# Tuning a nanobody against a bacterial MoaD/ThiS protein

The target is a bacterial member of the MoaD/ThiS family, small proteins best known as sulfur carriers.

Target sequence: MARVKVKTFSVIRDALGADVVEVEVESPGTVGSVLDALLLKYGTALKEKIWDPEAGEMAPFLMRLNDEIIRSKFDMDRSIQDGDQIAIIFPIGGG

The binder is a nanobody, numbered sequentially along its chain rather than by an antibody scheme.

Starting sequence: EVQLVESGGGLVQAGGSLRLSCVASGIILSENYVAWYRQPPGNERDWVATIYRESIHYADSVKGRFTVSRDNAKNTLYLQMNSLEPEDTATYYCWDLFRIIWGQGTLVTVSS

Co-folded model of the target and the binder:
């Protein structure tokens, strides 16, 4: 198992009810599997904040994996390790 | 409408093999982040494997025994499961992250 701390901001923090949450994913895991775990845990509350209803899919957003900026939908296969930190940086305009 | 439909589950003896299929409609699997998850009886869903473009990742628990592949012409994701063990007993789900959608699942039971 890999434990990942997820920092939340703005509307994501409001949806999850916390500034930081922790998820466990099967090792070695990926950035995508962390998002999967968040969606499994928080369900509709999280989906509503990251969904693009016009496109019918998850909206693009930025994330920080430790000290590296990564993009949703492009870097979902990036490997993660136990103790990694991810910050969800919602797109320009802050939602 | 986007839909994922799993099939190929069943009862198999330990040491046996099964191949699961996930047929997709309404999306193009090769353009999406797609994964296999499994839910053992009475437990939460666990990640099994992911395919995104040319990247394939496996959970340590299945590495060397399970193989993911994608047939783009049939828009179908496969999970080849070899050397099955009783702890592999679970409902197996196909998942697409970008559309945030699950299939209905297919049950795999591995008897000793």
């Amino acid at each position: 198992m890999a434990r990942v701390k997820v920092k939340t901001f703005s509307v994501i923090r409001d949806a999850l009810g916390a500034d930081v949450v922790e998820v466990e994913v099967e090792s070695p895991g990926t950035v995508g599997s962390v998002l999967d775990a968040l969606l499994l845990k928080y369900g509709t509350a999280l989906k509503e904040k990251i969904w693009d209803p016009e496109a019918g899919e998850m909206a693009p957003f930025l994330m920080r994996l430790n000290d590296e900026i990564i993009r949703s939908k492009f870097d979902m296969d990036r490997s993660i390790q136990d103790g990694d930190q991810i910050a969800i940086i919602f797109p320009i305009g802050g939602g | 409408e986007v839909q994922l439909v799993e099939s190929g589950g069943g009862l198999v003896q330990a040491g046996g093999s099964l191949r699961l299929s996930c047929v997709a409609s309404g999306i193009i699997l090769s353009e999406n982040y797609v994964a296999w998850y499994r839910q053992p009886p009475g437990n939460e869903r666990d990640w099994v494997a992911t395919i995104y473009r040319e990247s394939i990742h496996y959970a340590d628990s299945v590495k060397g025994r399970f193989t993911v592949s994608r047939d783009n012409a049939k828009n179908t994701l496969y999970l080849q499961m070899n050397s099955l063990e009783p702890e592999d007993t679970a409902t197996y789900y196909c998942w697409d992250l970008f559309r945030i959608i699950w299939g209905q699942g297919t049950l795999v039971t591995v008897s000793s």

The site spans a helical stretch of the target around D36 and L40, along with loops bearing P28, E57 and M76. All structures and binding effects here are computed estimates that await experimental confirmation. Each mutant was built on and compared with the best design so far, called the parent.

## 1. H57N

Introduce H57N and what you get is a predicted improvement in binding. In CDR2, histidine had rested against target T30, whereas the smaller asparagine met target P28. It may fit this loop more comfortably, though binder Y37 and A59 lost some packing, leaving the gain hard to explain. This mutant became the parent.

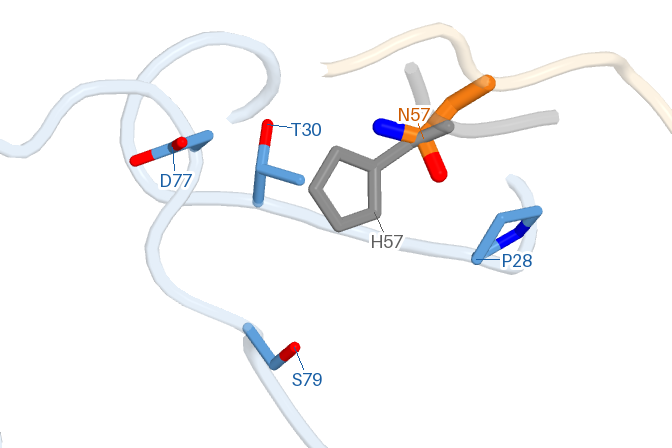
H57N near target P28 and T30, with the old side chain gray, the new one orange and target residues blue. Here and below, any dashes link polar atoms that lie close in one sampled model; only those that persist from model to model count as bonds in the text.

## 2. R53S

What was modeled here was R53S, and it appeared to leave binding essentially unaffected. The CDR2 arginine had hydrogen-bonded to the backbone of target F74, while serine made no lasting contact. Either that bond mattered little or new contacts from binder Y33 and Y37 compensated. The parent stayed.

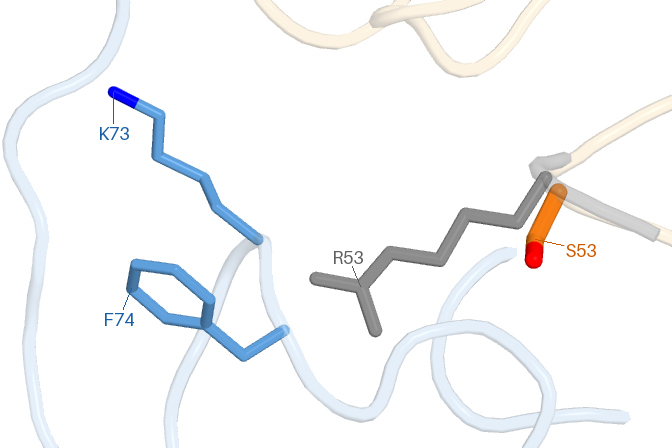
R53S beside target K73 and F74.

## 3. Y33R

The Y33R mutant, set against the parent, was a far weaker binder in the prediction. The CDR1 tyrosine had lain against target G32, D36 and M76 and hydrogen-bonded to the backbone of target S33. Arginine formed a salt bridge with D36 but gave up M76. Binder Y37 and S55 also lost hydrogen bonds, and binder D60 approached the similarly negative target E26. These wider disturbances may have outweighed the salt bridge, and the replacement was dropped.

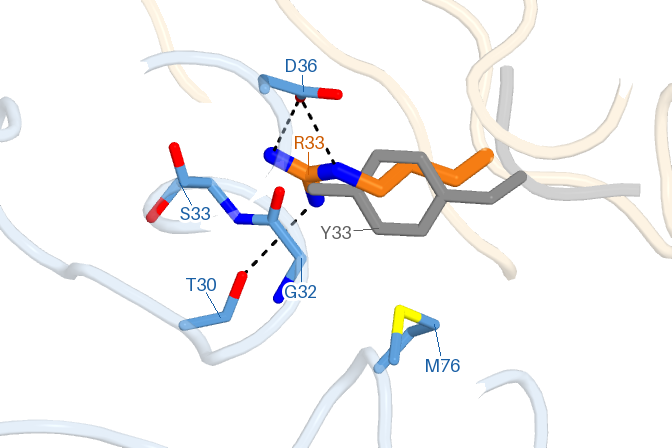
Y33R among target G32, S33, D36 and M76.

## 4. I100W

The binder bearing I100W was predicted to stick to the target worse than the parent. The CDR3 isoleucine had nestled among target L39, K47, I50 and W51. Tryptophan lost I50 and reached target G43 instead, while binder S55, N57 and W95 shed contacts. The large ring probably sat awkwardly in this mostly hydrophobic patch, and isoleucine stayed.

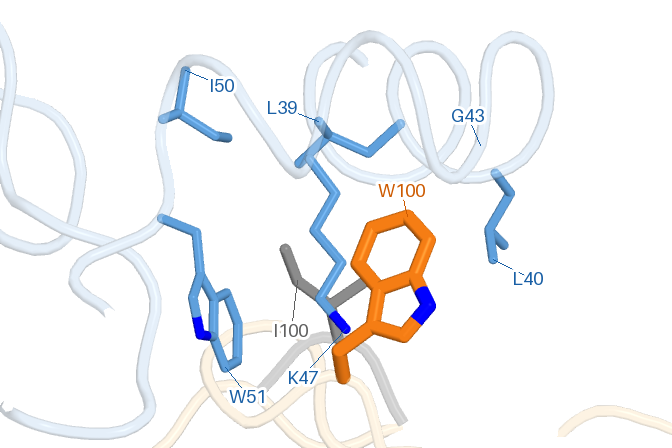
I100W among target L39, G43, K47, I50 and W51.

## 5. Y58H

Y58H rendered the binder more potent in the model. Both side chains at this CDR2 position only grazed target S27 and P28, so the benefit was probably indirect. Binder D60 gained a backbone-to-backbone hydrogen bond with target S27, and binder Y37 and A59 recovered their packing. This mutant became the parent.

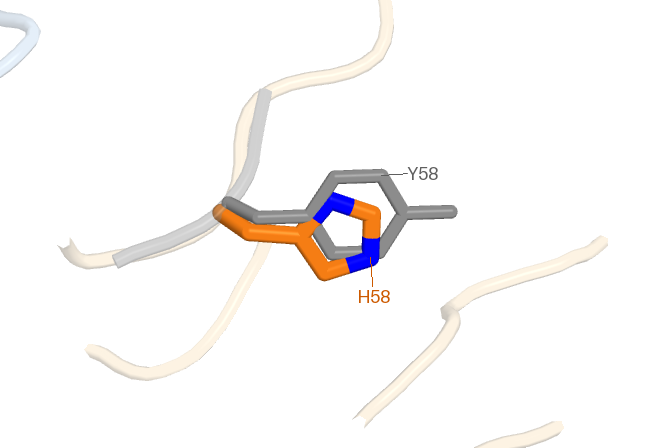
Y58H, with no target residue close enough to be drawn.

## 6. Y33R

With Y33R on the new parent, the model suggested the binder may well bind just as before. Tyrosine now also hydrogen-bonded to target D36. Arginine replaced that bond with a salt bridge and hydrogen-bonded to target S33, but lost target M76. Binder Y37 lost contacts while I100 gained some. Unlike in mutant 3, binder S55 kept its bond to target D77, so the cost of arginine seemed to depend on its surroundings. Tyrosine was retained.

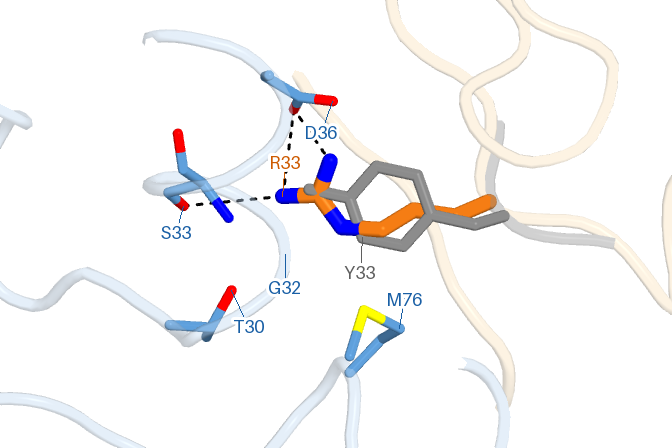
Y33R with target S33, D36 and M76.

## 7. Y33H

Introduce Y33H and what you get is no real shift in computed binding. Histidine preserved the packing against target G32 and M76 without tyrosine's hydrogen bonds to target S33 and D36. A smaller polar ring apparently sufficed, but the parent was kept.

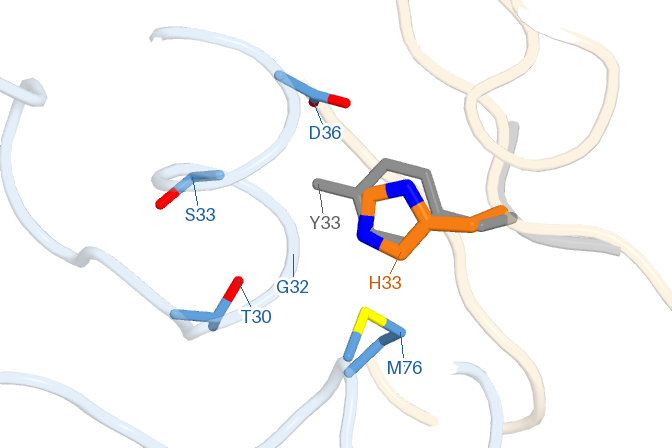
Y33H near target G32, S33, D36 and M76.

## 8. F98P

F98P was modeled next, and it appeared to impair binding severely. The CDR3 phenylalanine had pressed against target M58, K73 and M76, and its backbone had hydrogen-bonded to that of M58. The mutant could not be placed reliably on the target. Proline lacks both an aromatic ring and a backbone NH, and it constrains the loop, any of which could have hurt. It was discarded.

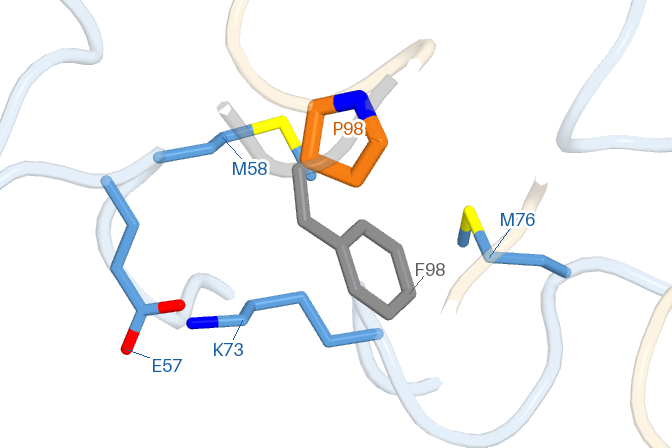
F98P laid onto the parent's pose, near target M58, K73 and M76.

## 9. Y33T

The Y33T mutant was predicted to be a much weaker binder than the parent. No convincing binding pose emerged. Short, branched threonine presumably could not reach across target G32 toward M76 or D36, as tyrosine, histidine and arginine each did in some form. The parent stayed.

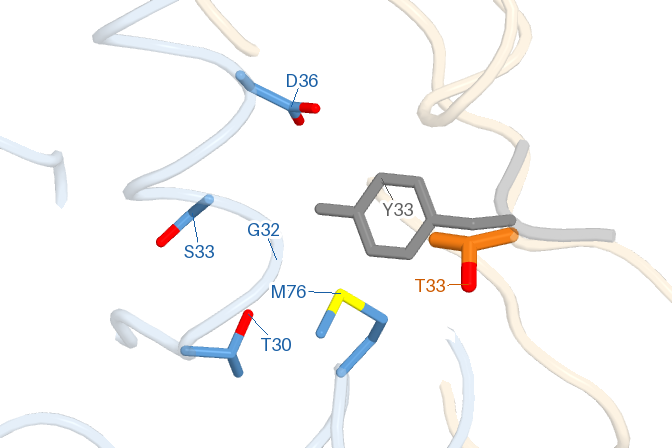
Y33T laid onto the parent's pose, near target G32, D36 and M76.

## 10. R53S and R99K

The binder bearing R53S and R99K was expected to stick better than the parent. Binder R53 had only brushed target F74, and serine made no stable contact. In CDR3, lysine preserved arginine's packing and salt bridge with target E57 and added a hydrogen bond to the backbone of target G56. That bond is a plausible explanation, since R53S had been neutral on an earlier parent, but R99K was never tested alone. Both replacements were carried forward.

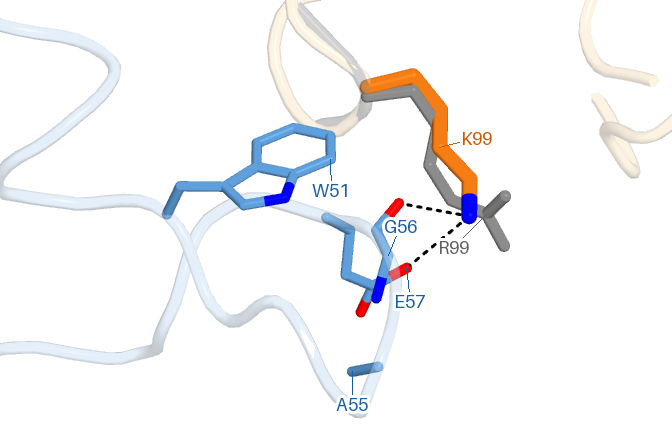
R99K beside target G56 and E57.

## 11. A59Y

A59Y made the binder less potent in the prediction. The CDR2 alanine had sat just within reach of target E26 and S27. Tyrosine leaned against E26, but binder Y37 and W102 both lost touch with target L40. Bulk at this edge may have tilted the framework away from the helix, and alanine was kept.

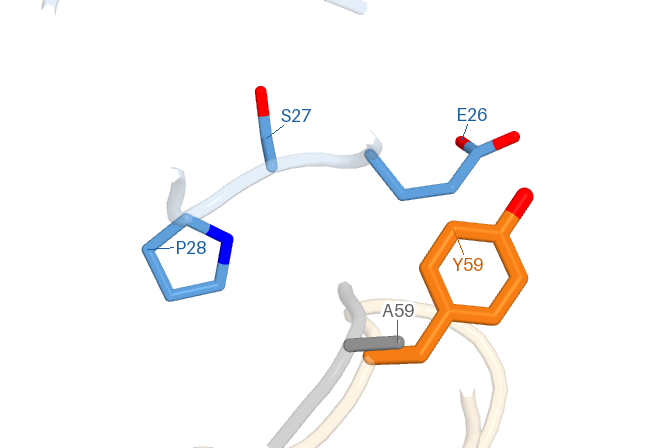
A59Y beside target E26, S27 and P28.

## 12. Y33R

With Y33R on this parent, binding may well be unchanged, according to the model. Arginine again traded tyrosine's contact with target M76 for a salt bridge with target D36. Binder L97 gained a contact with target M58, while binder Y37, Y52 and S55 lost some of theirs. The exchange looked roughly even, and tyrosine stayed.

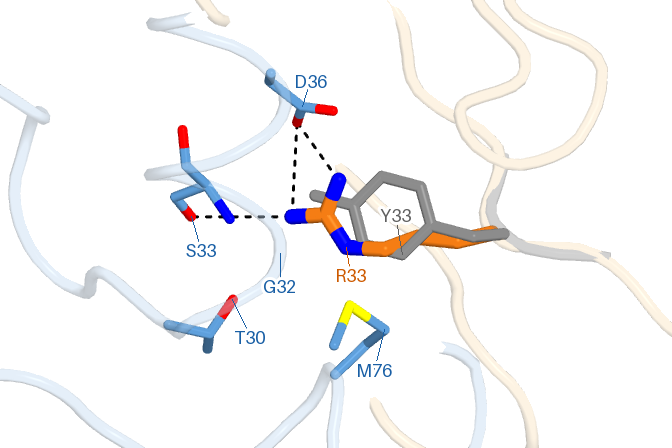
Y33R near target G32, S33, D36 and M76.

## 13. N32S and H58Y

Introduce N32S with H58Y and what you get is about the same predicted binding. Neither residue at CDR1 position 32 engaged the target steadily, and position 58 still only skimmed target S27 and P28. Binder D60 lost its hold on S27, mirroring mutant 5, but the contacts do not explain why this cost nothing overall. Neither replacement was kept.

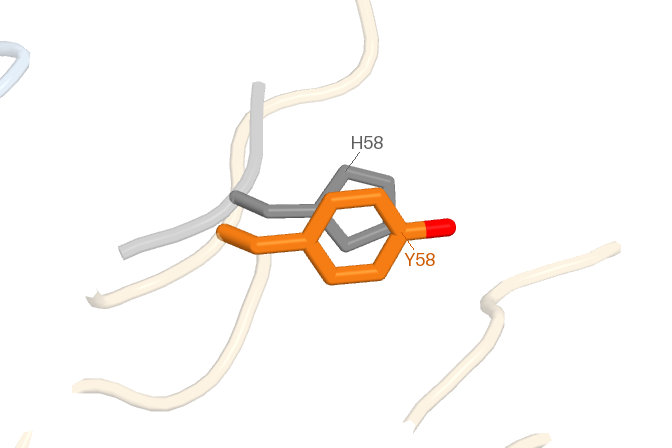
H58Y, with no target residue near enough to be shown.

## 14. Y52M

The modeled replacement here was Y52M, and it appeared to weaken binding greatly. The CDR2 tyrosine had hydrogen-bonded to the backbones of target K73 and F74 while resting against target M76 and D77. The mutant had no trustworthy pose, perhaps because flexible methionine offers neither a hydroxyl nor a flat ring to this loop. It was dropped.

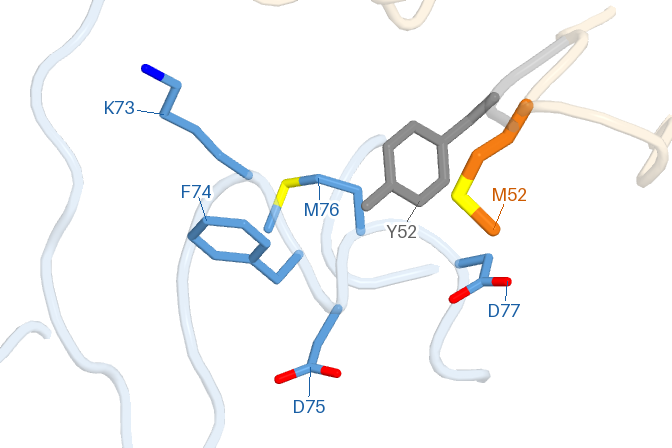
Y52M laid onto the parent's pose, beside target K73, F74, M76 and D77.

## 15. F98E

Set against the parent, the F98E mutant was a far weaker binder in the computation. It too could not be positioned with confidence. Glutamate keeps the backbone NH that proline lacked, so the two results together point to phenylalanine's ring. A negative charge probably suits the space between target M58 and M76 poorly, even with target K73 nearby. Phenylalanine stayed.

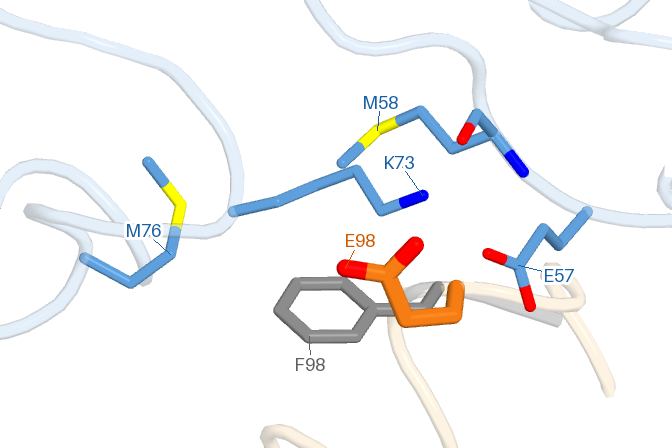
F98E laid onto the parent's pose, near target M58, K73 and M76.

## 16. Y33F and L97M

The binder bearing Y33F and L97M was predicted to stick far worse than the parent, and no dependable pose was found. Phenylalanine removed the hydroxyl available to target S33 and D36, while methionine replaced the CDR3 leucine that touched target L35. Histidine had managed without those hydrogen bonds, so their loss is an incomplete explanation. Neither replacement can be blamed individually, and both were dropped.

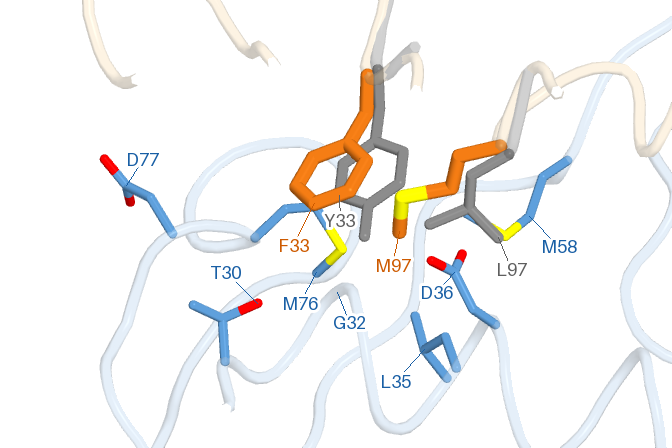
Y33F and L97M laid onto the parent's pose, near target G32, L35, D36 and M76.

## 17. Y52W and K99F

Y52W with K99F rendered the binder less potent in the model. Tryptophan covered target K73, F74, M76 and D77 but lacked tyrosine's hydrogen bonds to their loop's backbone. Phenylalanine lay against target G56 and E57 without lysine's hydrogen bond or salt bridge, and binder D60 let go of target S27. Packing apparently could not replace the polar contacts, though the two effects cannot be separated. The parent stayed.

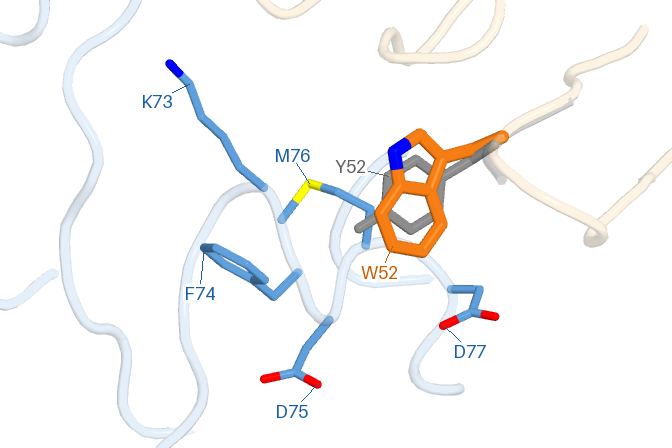
Y52W beside target K73, F74, M76 and D77.

## What this target wants

The best design was mutant 10, carrying R53S, H57N, Y58H and R99K. It was predicted to bind far better than the starting nanobody, with a confidently modeled interface.

Final sequence: EVQLVESGGGLVQAGGSLRLSCVASGIILSENYVAWYRQPPGNERDWVATIYSESINHADSVKGRFTVSRDNAKNTLYLQMNSLEPEDTATYYCWDLFKIIWGQGTLVTVSS

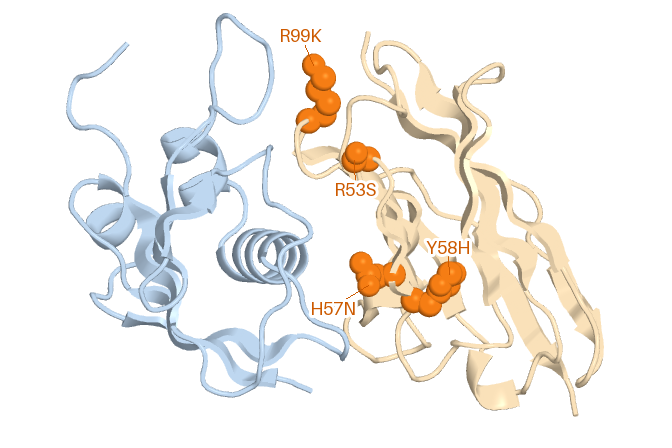
The final complex, with the target pale blue, the binder pale orange and side chains that differ from the start as orange spheres.

The predictions favor a hydrophobic CDR3, with an aromatic F98 against target M58 and M76 and a compact I100 among target L39, I50 and W51. Binder L97 meets target L35, while binder Y37 and W95 hydrogen-bond to target D36, and binder R45 and W102 cover target L40. These five were never varied alone.

Around that core, the models favor tyrosine at binder position 52 to bond with the target's K73 and F74 backbone, and lysine at 99 to meet target G56 and E57. Position 33 seems to want reach and some polarity: tyrosine was consistent, histidine was tolerated and arginine depended on the parent. Near target S27 and P28, the favored binder residues were N57, H58 and a small A59.

The predictions argue against proline or glutamate at binder position 98, methionine at 52, threonine at 33 and bulky rings at 59 or 100. They also discourage giving up the polar contacts at 52 and 99 together in exchange for more aromatic surface.